# Side-chain swaps in a minibinder against an HTH lysR-type domain-containing protein

The target is an HTH lysR-type domain-containing protein.

Target sequence: MNKLRHMSLFAHIVESGSITAAAQSLDLSKSVVSQHLKSLEQDLGVTLLKRTTRRQSLTFAGKAFYEQCKVLNQTAQHAWHEAQ

Starting minibinder sequence: SLSPLETELALLEGYASAFKRMIKAADNLKASLDAQIAKVKKKGGSKKDKKKLKELKKNAREAVKFKKLGQEQLKEVQAAVVKQKKLVAKENS

Modelled complex:
Amino acid sequence: MNKLRHMSLFAHIVESGSITAAAQSLDLSKSVVSQHLKSLEQDLGVTLLKRTTRRQSLTFAGKAFYEQCKVLNQTAQHAWHEAQ
Amino acid sequence: SLSPLETELALLEGYASAFKRMIKAADNLKASLDAQIAKVKKKGGSKKDKKKLKELKKNAREAVKFKKLGQEQLKEVQAAVVKQKKLVAKENS
Repeated sequence: MNKLRHMSLFAHIVESGSITAAAQSLDLSKSVVSQHLKSLEQDLGVTLLKRTTRRQSLTFAGKAFYEQCKVLNQTAQHAWHEAQ
Repeated sequence: SLSPLETELALLEGYASAFKRMIKAADNLKASLDAQIAKVKKKGGSKKDKKKLKELKKNAREAVKFKKLGQEQLKEVQAAVVKQKKLVAKENS
């Protein structure tokens, strides 16, 4: 289930606009967030964020994967609502 | 309201549904990319067409990797659902 957490983190990075903003929102260090993203990319064998641009942007794989990761975050929110 | 055990079960069942949708989305993406690959192959062998074909094939392989991840995660989540259902059943007995 560690991959589930990394996928949810990736969605949060995209929605926050940067690794720095996501780290700030989650009260984590930038290096920890970056490390989790690298671990996810290694497990997939794909690059999700471009390193060759002047700013971070999604690759083709990153766009496709984000849409799926977004559903995971929505699932957690929905389950909490149903428990109330 | 749901108990903590029932809340965890609902979350796990939701994740199972999400991973099933991920697998289907990856299949649809792969099929779309395969159709695009076939179309570019019909156009011939220009330098631009060869570069496009290489990119499309890379993206198709990535779609297969997304499907594989979804299948692995679905298997893990479904096993967790089975275990969680037993815990809920004991709580309700």

Every structure and binding outcome here comes from computation rather than measurement.

Mutant 1. The predicted effect of the binder swaps A10L and E62D on binding is positive. On helix 1, A10 has no consistent partner, whereas leucine reaches target A79 and E82. On helix 2, the shorter D62 keeps target V46 and adds A61. Binder L11 loses target T75. The new packing may outweigh that loss, though neither swap can be credited alone. This mutant becomes the baseline, the design on which further swaps are made.

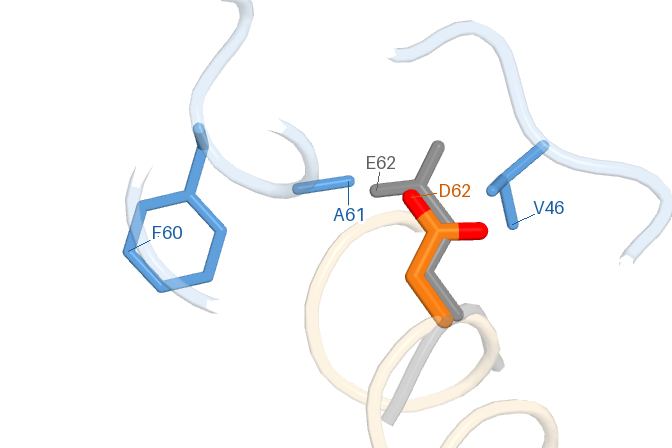
E62D beside target V46, F60 and A61, with the old side chain gray, the new one orange and target residues blue. Only one of the repeated predictions is pictured each time, with dashes for its possible hydrogen bonds; the text counts only contacts that most of the models share.

Mutant 2. For S3T with F66Y, the computed result is weaker binding. Loop position 3 makes no lasting contact either way. On helix 2, tyrosine trades target V46 for A64 and hydrogen-bonds to the backbone of target A61, while binder D62 loses its contact there. Burying a hydroxyl may cost more than the bond repays. The baseline stays.

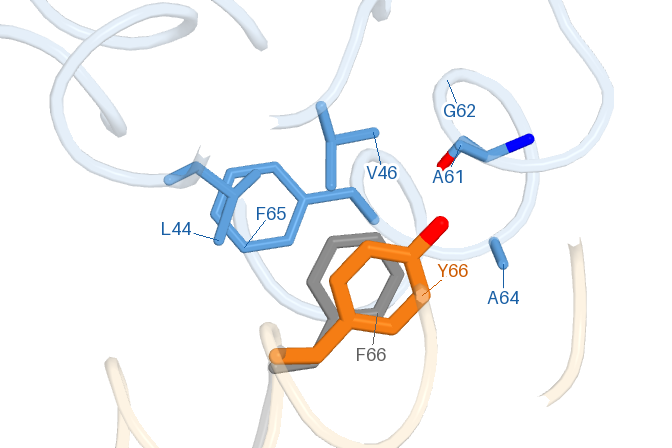
F66Y among target L44, V46, A61, A64 and F65.

Mutant 3. If L69F is made, binding is likely to be better. This helix 2 position keeps target K3, L44 and F65 and adds M7 and D43. Binder K65 also settles against target G45, although binder M22 loses target M7. The broader ring plausibly fills this largely nonpolar patch more completely. L69F joins the baseline.

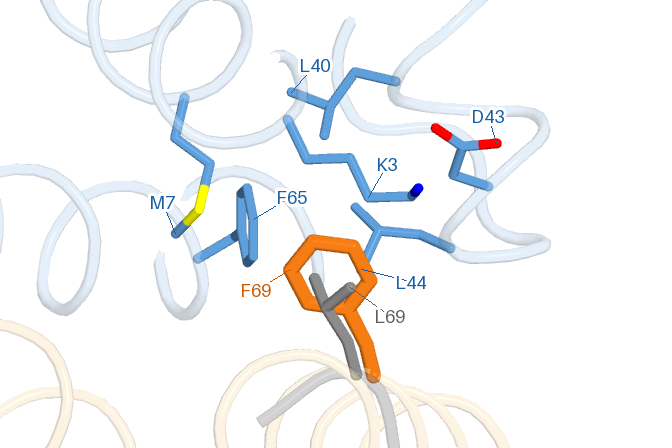
L69F among target K3, M7, L40, D43, L44 and F65.

Mutant 4. L11A with L29Y likely makes a far poorer binder than the baseline. On helix 1, L11 rests against target A76 and A79, but alanine only grazes A79. Y29 keeps target F60, yet binder L33 loses it, and binder L10 loses target A79 and E82. Packing thus thins near both swaps, so either could be responsible. Neither is kept.

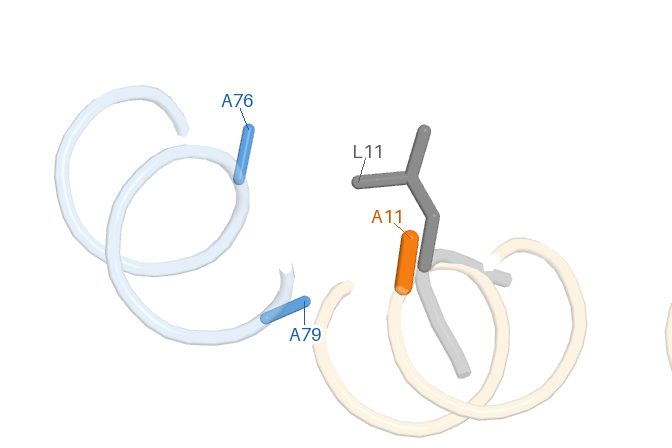
L11A opposite target A76 and A79.

Mutant 5. Carrying L11F, the modelled complex appears about as stable as the baseline. Phenylalanine preserves leucine's contacts with target A76 and A79 and also reaches W80. Leucine may already supply enough nonpolar bulk to cover these small alanines, and it stays.

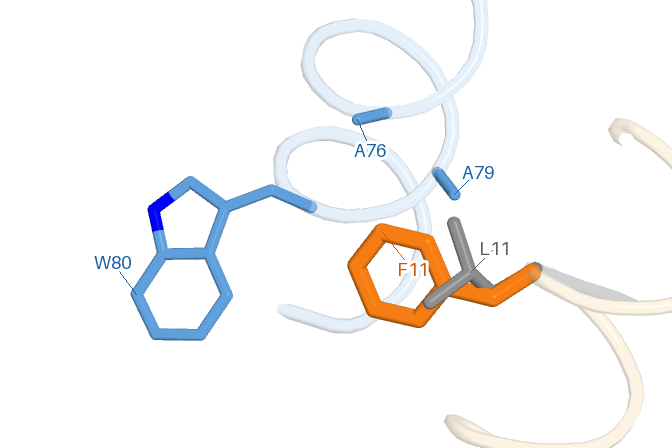
L11F beside target A76, A79 and W80.

Mutant 6. The expected effect of L11F with K65A on binding is neutral. F11 again adds target W80. On helix 2, K65 lies against target G45 and V46 and hydrogen-bonds to the G45 backbone; alanine loses that bond and merely brushes L44 and V46. Since L11F alone is also neutral, the lysine's contacts seem dispensable. The baseline is unchanged.

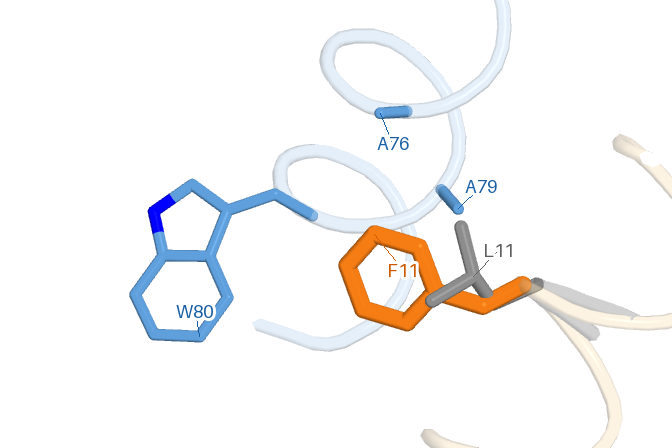
L11F, from the paired swap, with target A76, A79 and W80.

Mutant 7. For A63M, the computed result is tighter binding. Alanine at this helix 2 position has no regular partner, while methionine reaches target F60 and A61. Meanwhile binder L29, D62 and F66 lose target F60, A61 and L44, respectively. A long, flexible, nonpolar side chain apparently covers this surface well enough to compensate. A63M is carried forward.

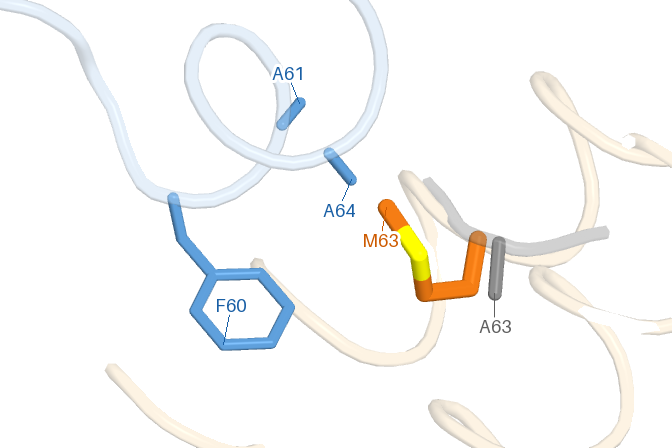
A63M beside target F60, A61 and A64.

Mutant 8. If D62S is made, binding is likely to be comparable. Aspartate sits against target V46, whereas serine only skims V46 and A61. This suggests that neither the charge nor the packing of D62 matters much in this baseline, which retains it.

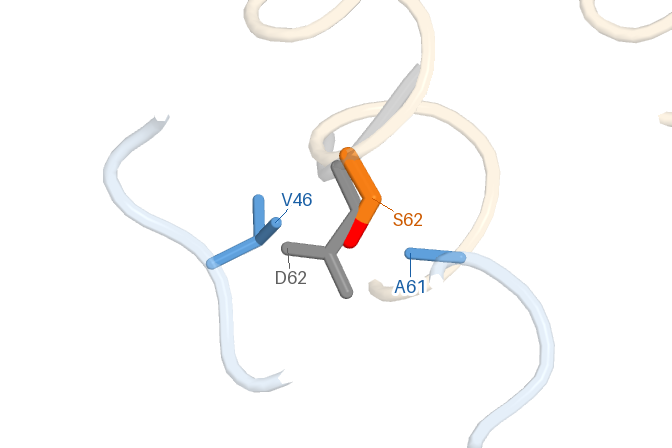
D62S near target V46 and A61.

Mutant 9. S1D with R21E is predicted to bind on par with the baseline. Before and after, loop position 1 hardly meets target A83 and Q84, and position 21 on helix 1 hardly meets target Q68 and V71. Such marginal contact may explain why even a charge reversal is tolerated. Neither swap is kept.

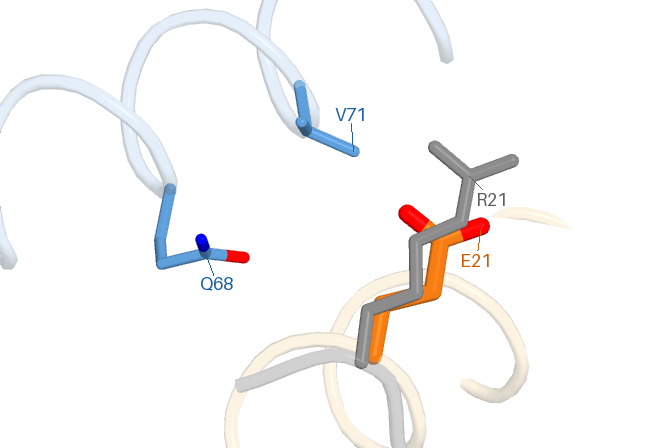
R21E near target Q68 and V71.

Mutant 10. Carrying L2D and F19N, the modelled complex appears less stable than the baseline. Loop residue L2 leans on target A83, and their backbones share a hydrogen bond; aspartate leaves only a glancing contact. On helix 1, F19 nestles against target L4, M7 and L72, none of which asparagine holds. Neighbouring contacts shift too, with binder L10 and L11 both losing target A79. Polar side chains probably suit these nonpolar surfaces poorly, but the two effects cannot be separated. Both swaps are dropped.

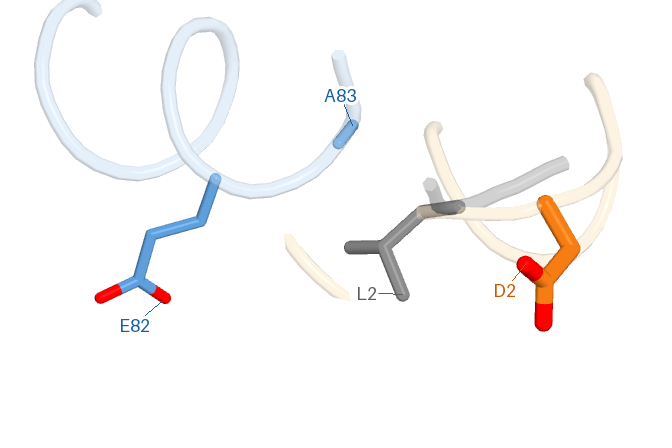
L2D beside target E82 and A83.

Mutant 11. The predicted effect of L12A with E76D on binding is neutral. L12 on helix 1 and E76 on helix 2 only brush target M1, and their shorter replacements have no consistent partner. There seems to be little to lose at this edge. The baseline stands.

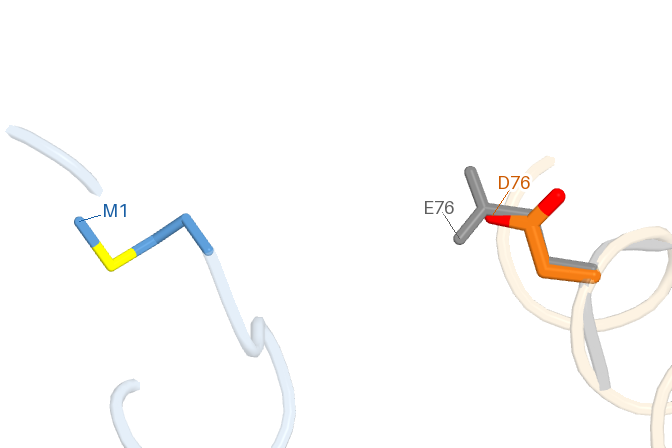
E76D near target M1.

Mutant 12. For K65R, computed binding is essentially unaltered. Arginine still lies along target G45 and V46 but lacks lysine's hydrogen bond to the G45 backbone, while binder D62 regains target A61. As with K65A, the bond appears to contribute little. K65 remains.

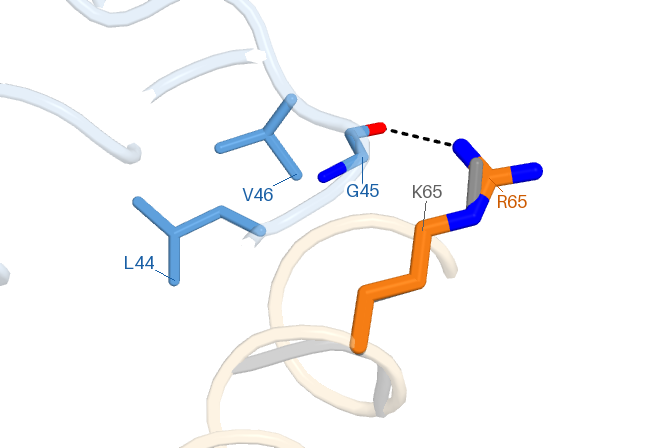
K65R beside target L44, G45 and V46.

Mutant 13. If N59H and Q73M are made on helix 2, binding is likely to be comparable. Histidine meets target F60, as asparagine does. Methionine keeps target K3 and adds L4, and binder E76 forms a salt bridge with target K3. The contacts do not explain why these additions bring no gain. Neither swap is adopted.

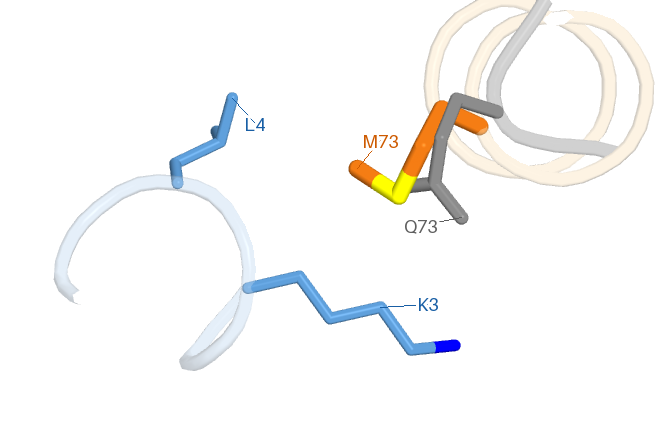
Q73M beside target K3 and L4.

Mutant 14. R21V with F66I is predicted to make a better binder than the baseline. Position 21 stays peripheral, just grazing target Q68. F66, which now touches target A64, F65 and Q68, gives way to an isoleucine against A61 and F65. Binder D62 gains target A61 and binder M63 gains target A64, although binder Y15 and F69 lose target T75 and D43, respectively. A compact nonpolar residue may let helix 2 seat more snugly, but F66I is not tested alone. Both swaps enter the baseline.

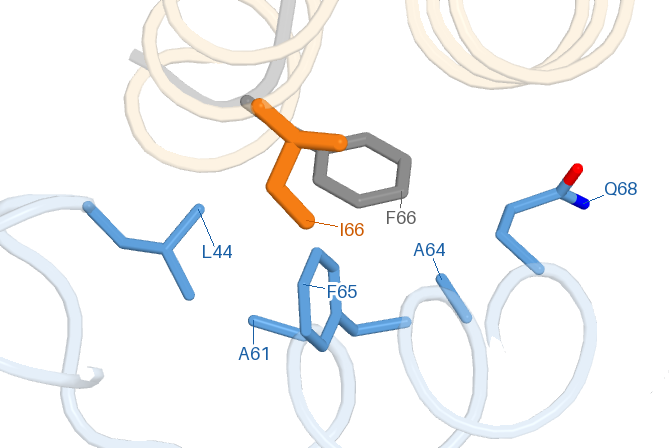
F66I among target L44, A61, A64, F65 and Q68.

Mutant 15. Carrying V21Q, the modelled complex appears about as stable as the baseline. Glutamine exchanges valine's faint contact with target Q68 for a firmer one with V71. Together with the mutant containing R21E, this suggests a permissive position. V21 stays.

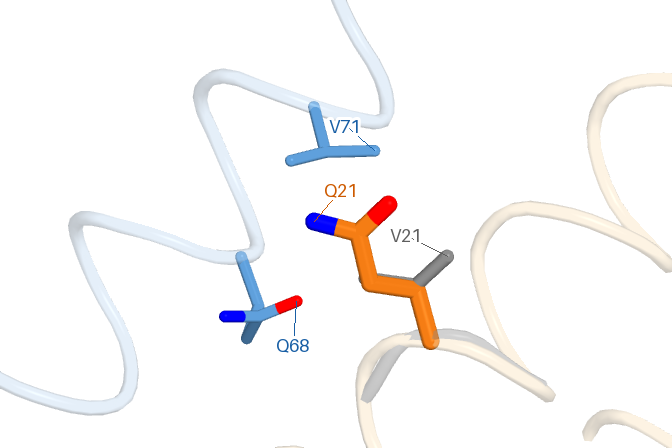
V21Q near target Q68 and V71.

Mutant 16. The expected effect of A18W with L29W on binding is negative. On helix 1, A18 touches target L72; tryptophan adds M7, Q68 and V71, plus a hydrogen bond to the Q68 backbone. W29 engages target F60, which L29 only skims. However, binder F19 loses target L72, and binder L2 loses its backbone bond to target A83. The bulky rings may gain their contacts by displacing more useful ones. Neither is kept.

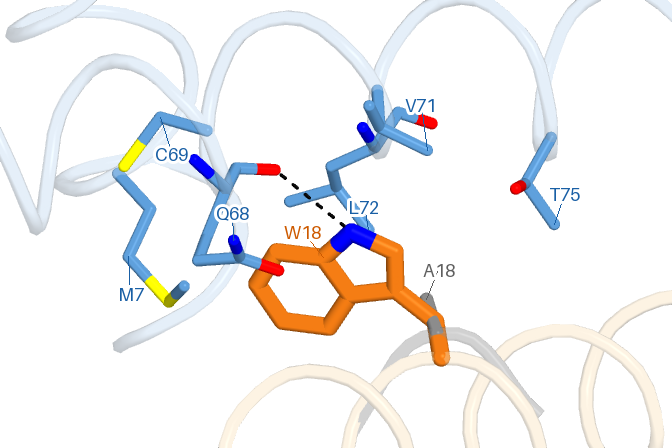
A18W among target M7, Q68, V71, L72 and T75.

The best design overall is mutant 14, which carries A10L, R21V, E62D, A63M, F66I and L69F. It is predicted to bind far better than the starting design, and its interface is modelled with confidence.

Final sequence: SLSPLETELLLLEGYASAFKVMIKAADNLKASLDAQIAKVKKKGGSKKDKKKLKELKKNARDMVKIKKFGQEQLKEVQAAVVKQKKLVAKENS

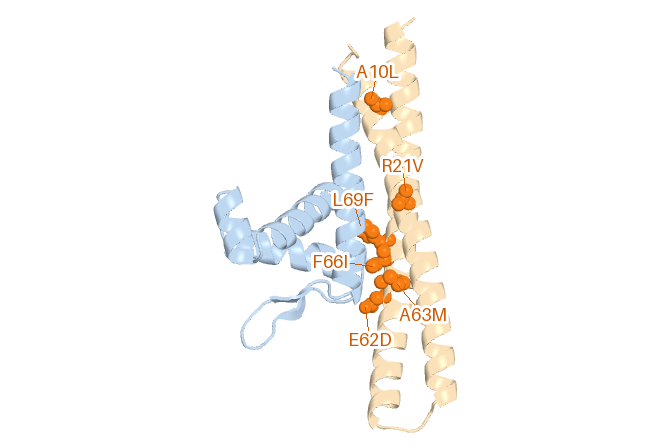
The final complex, with the target pale blue, the binder pale orange and side chains that differ from the start as orange spheres.

Against this target, the predictions favor well-fitted nonpolar packing along both helices. On binder helix 1, L10 and L11 cover the target around A76 and A79, the Y15 and F19 rings meet target L4 and L72, and M22 meets target F65. Binder L2 extends the interface to target A83. On helix 2, the clearest preferences, each supported by a lone swap, are methionine at 63, against target F60 and A61, and phenylalanine at 69, against target M7, L44 and F65. Leucine at 10 and isoleucine at 66 are favored only as members of pairs. Binder positions 1, 12, 21, 59, 62, 65, 73 and 76 appear more tolerant.

Although the evidence comes from paired swaps, the predictions argue against shrinking binder position 11, making 2 and 19 polar, adding a hydroxyl at 66, or placing large aromatics at 18 and 29. They favor filling open nonpolar space while preserving the surrounding fit, and an extra hydrogen bond or salt bridge is no assurance of a gain.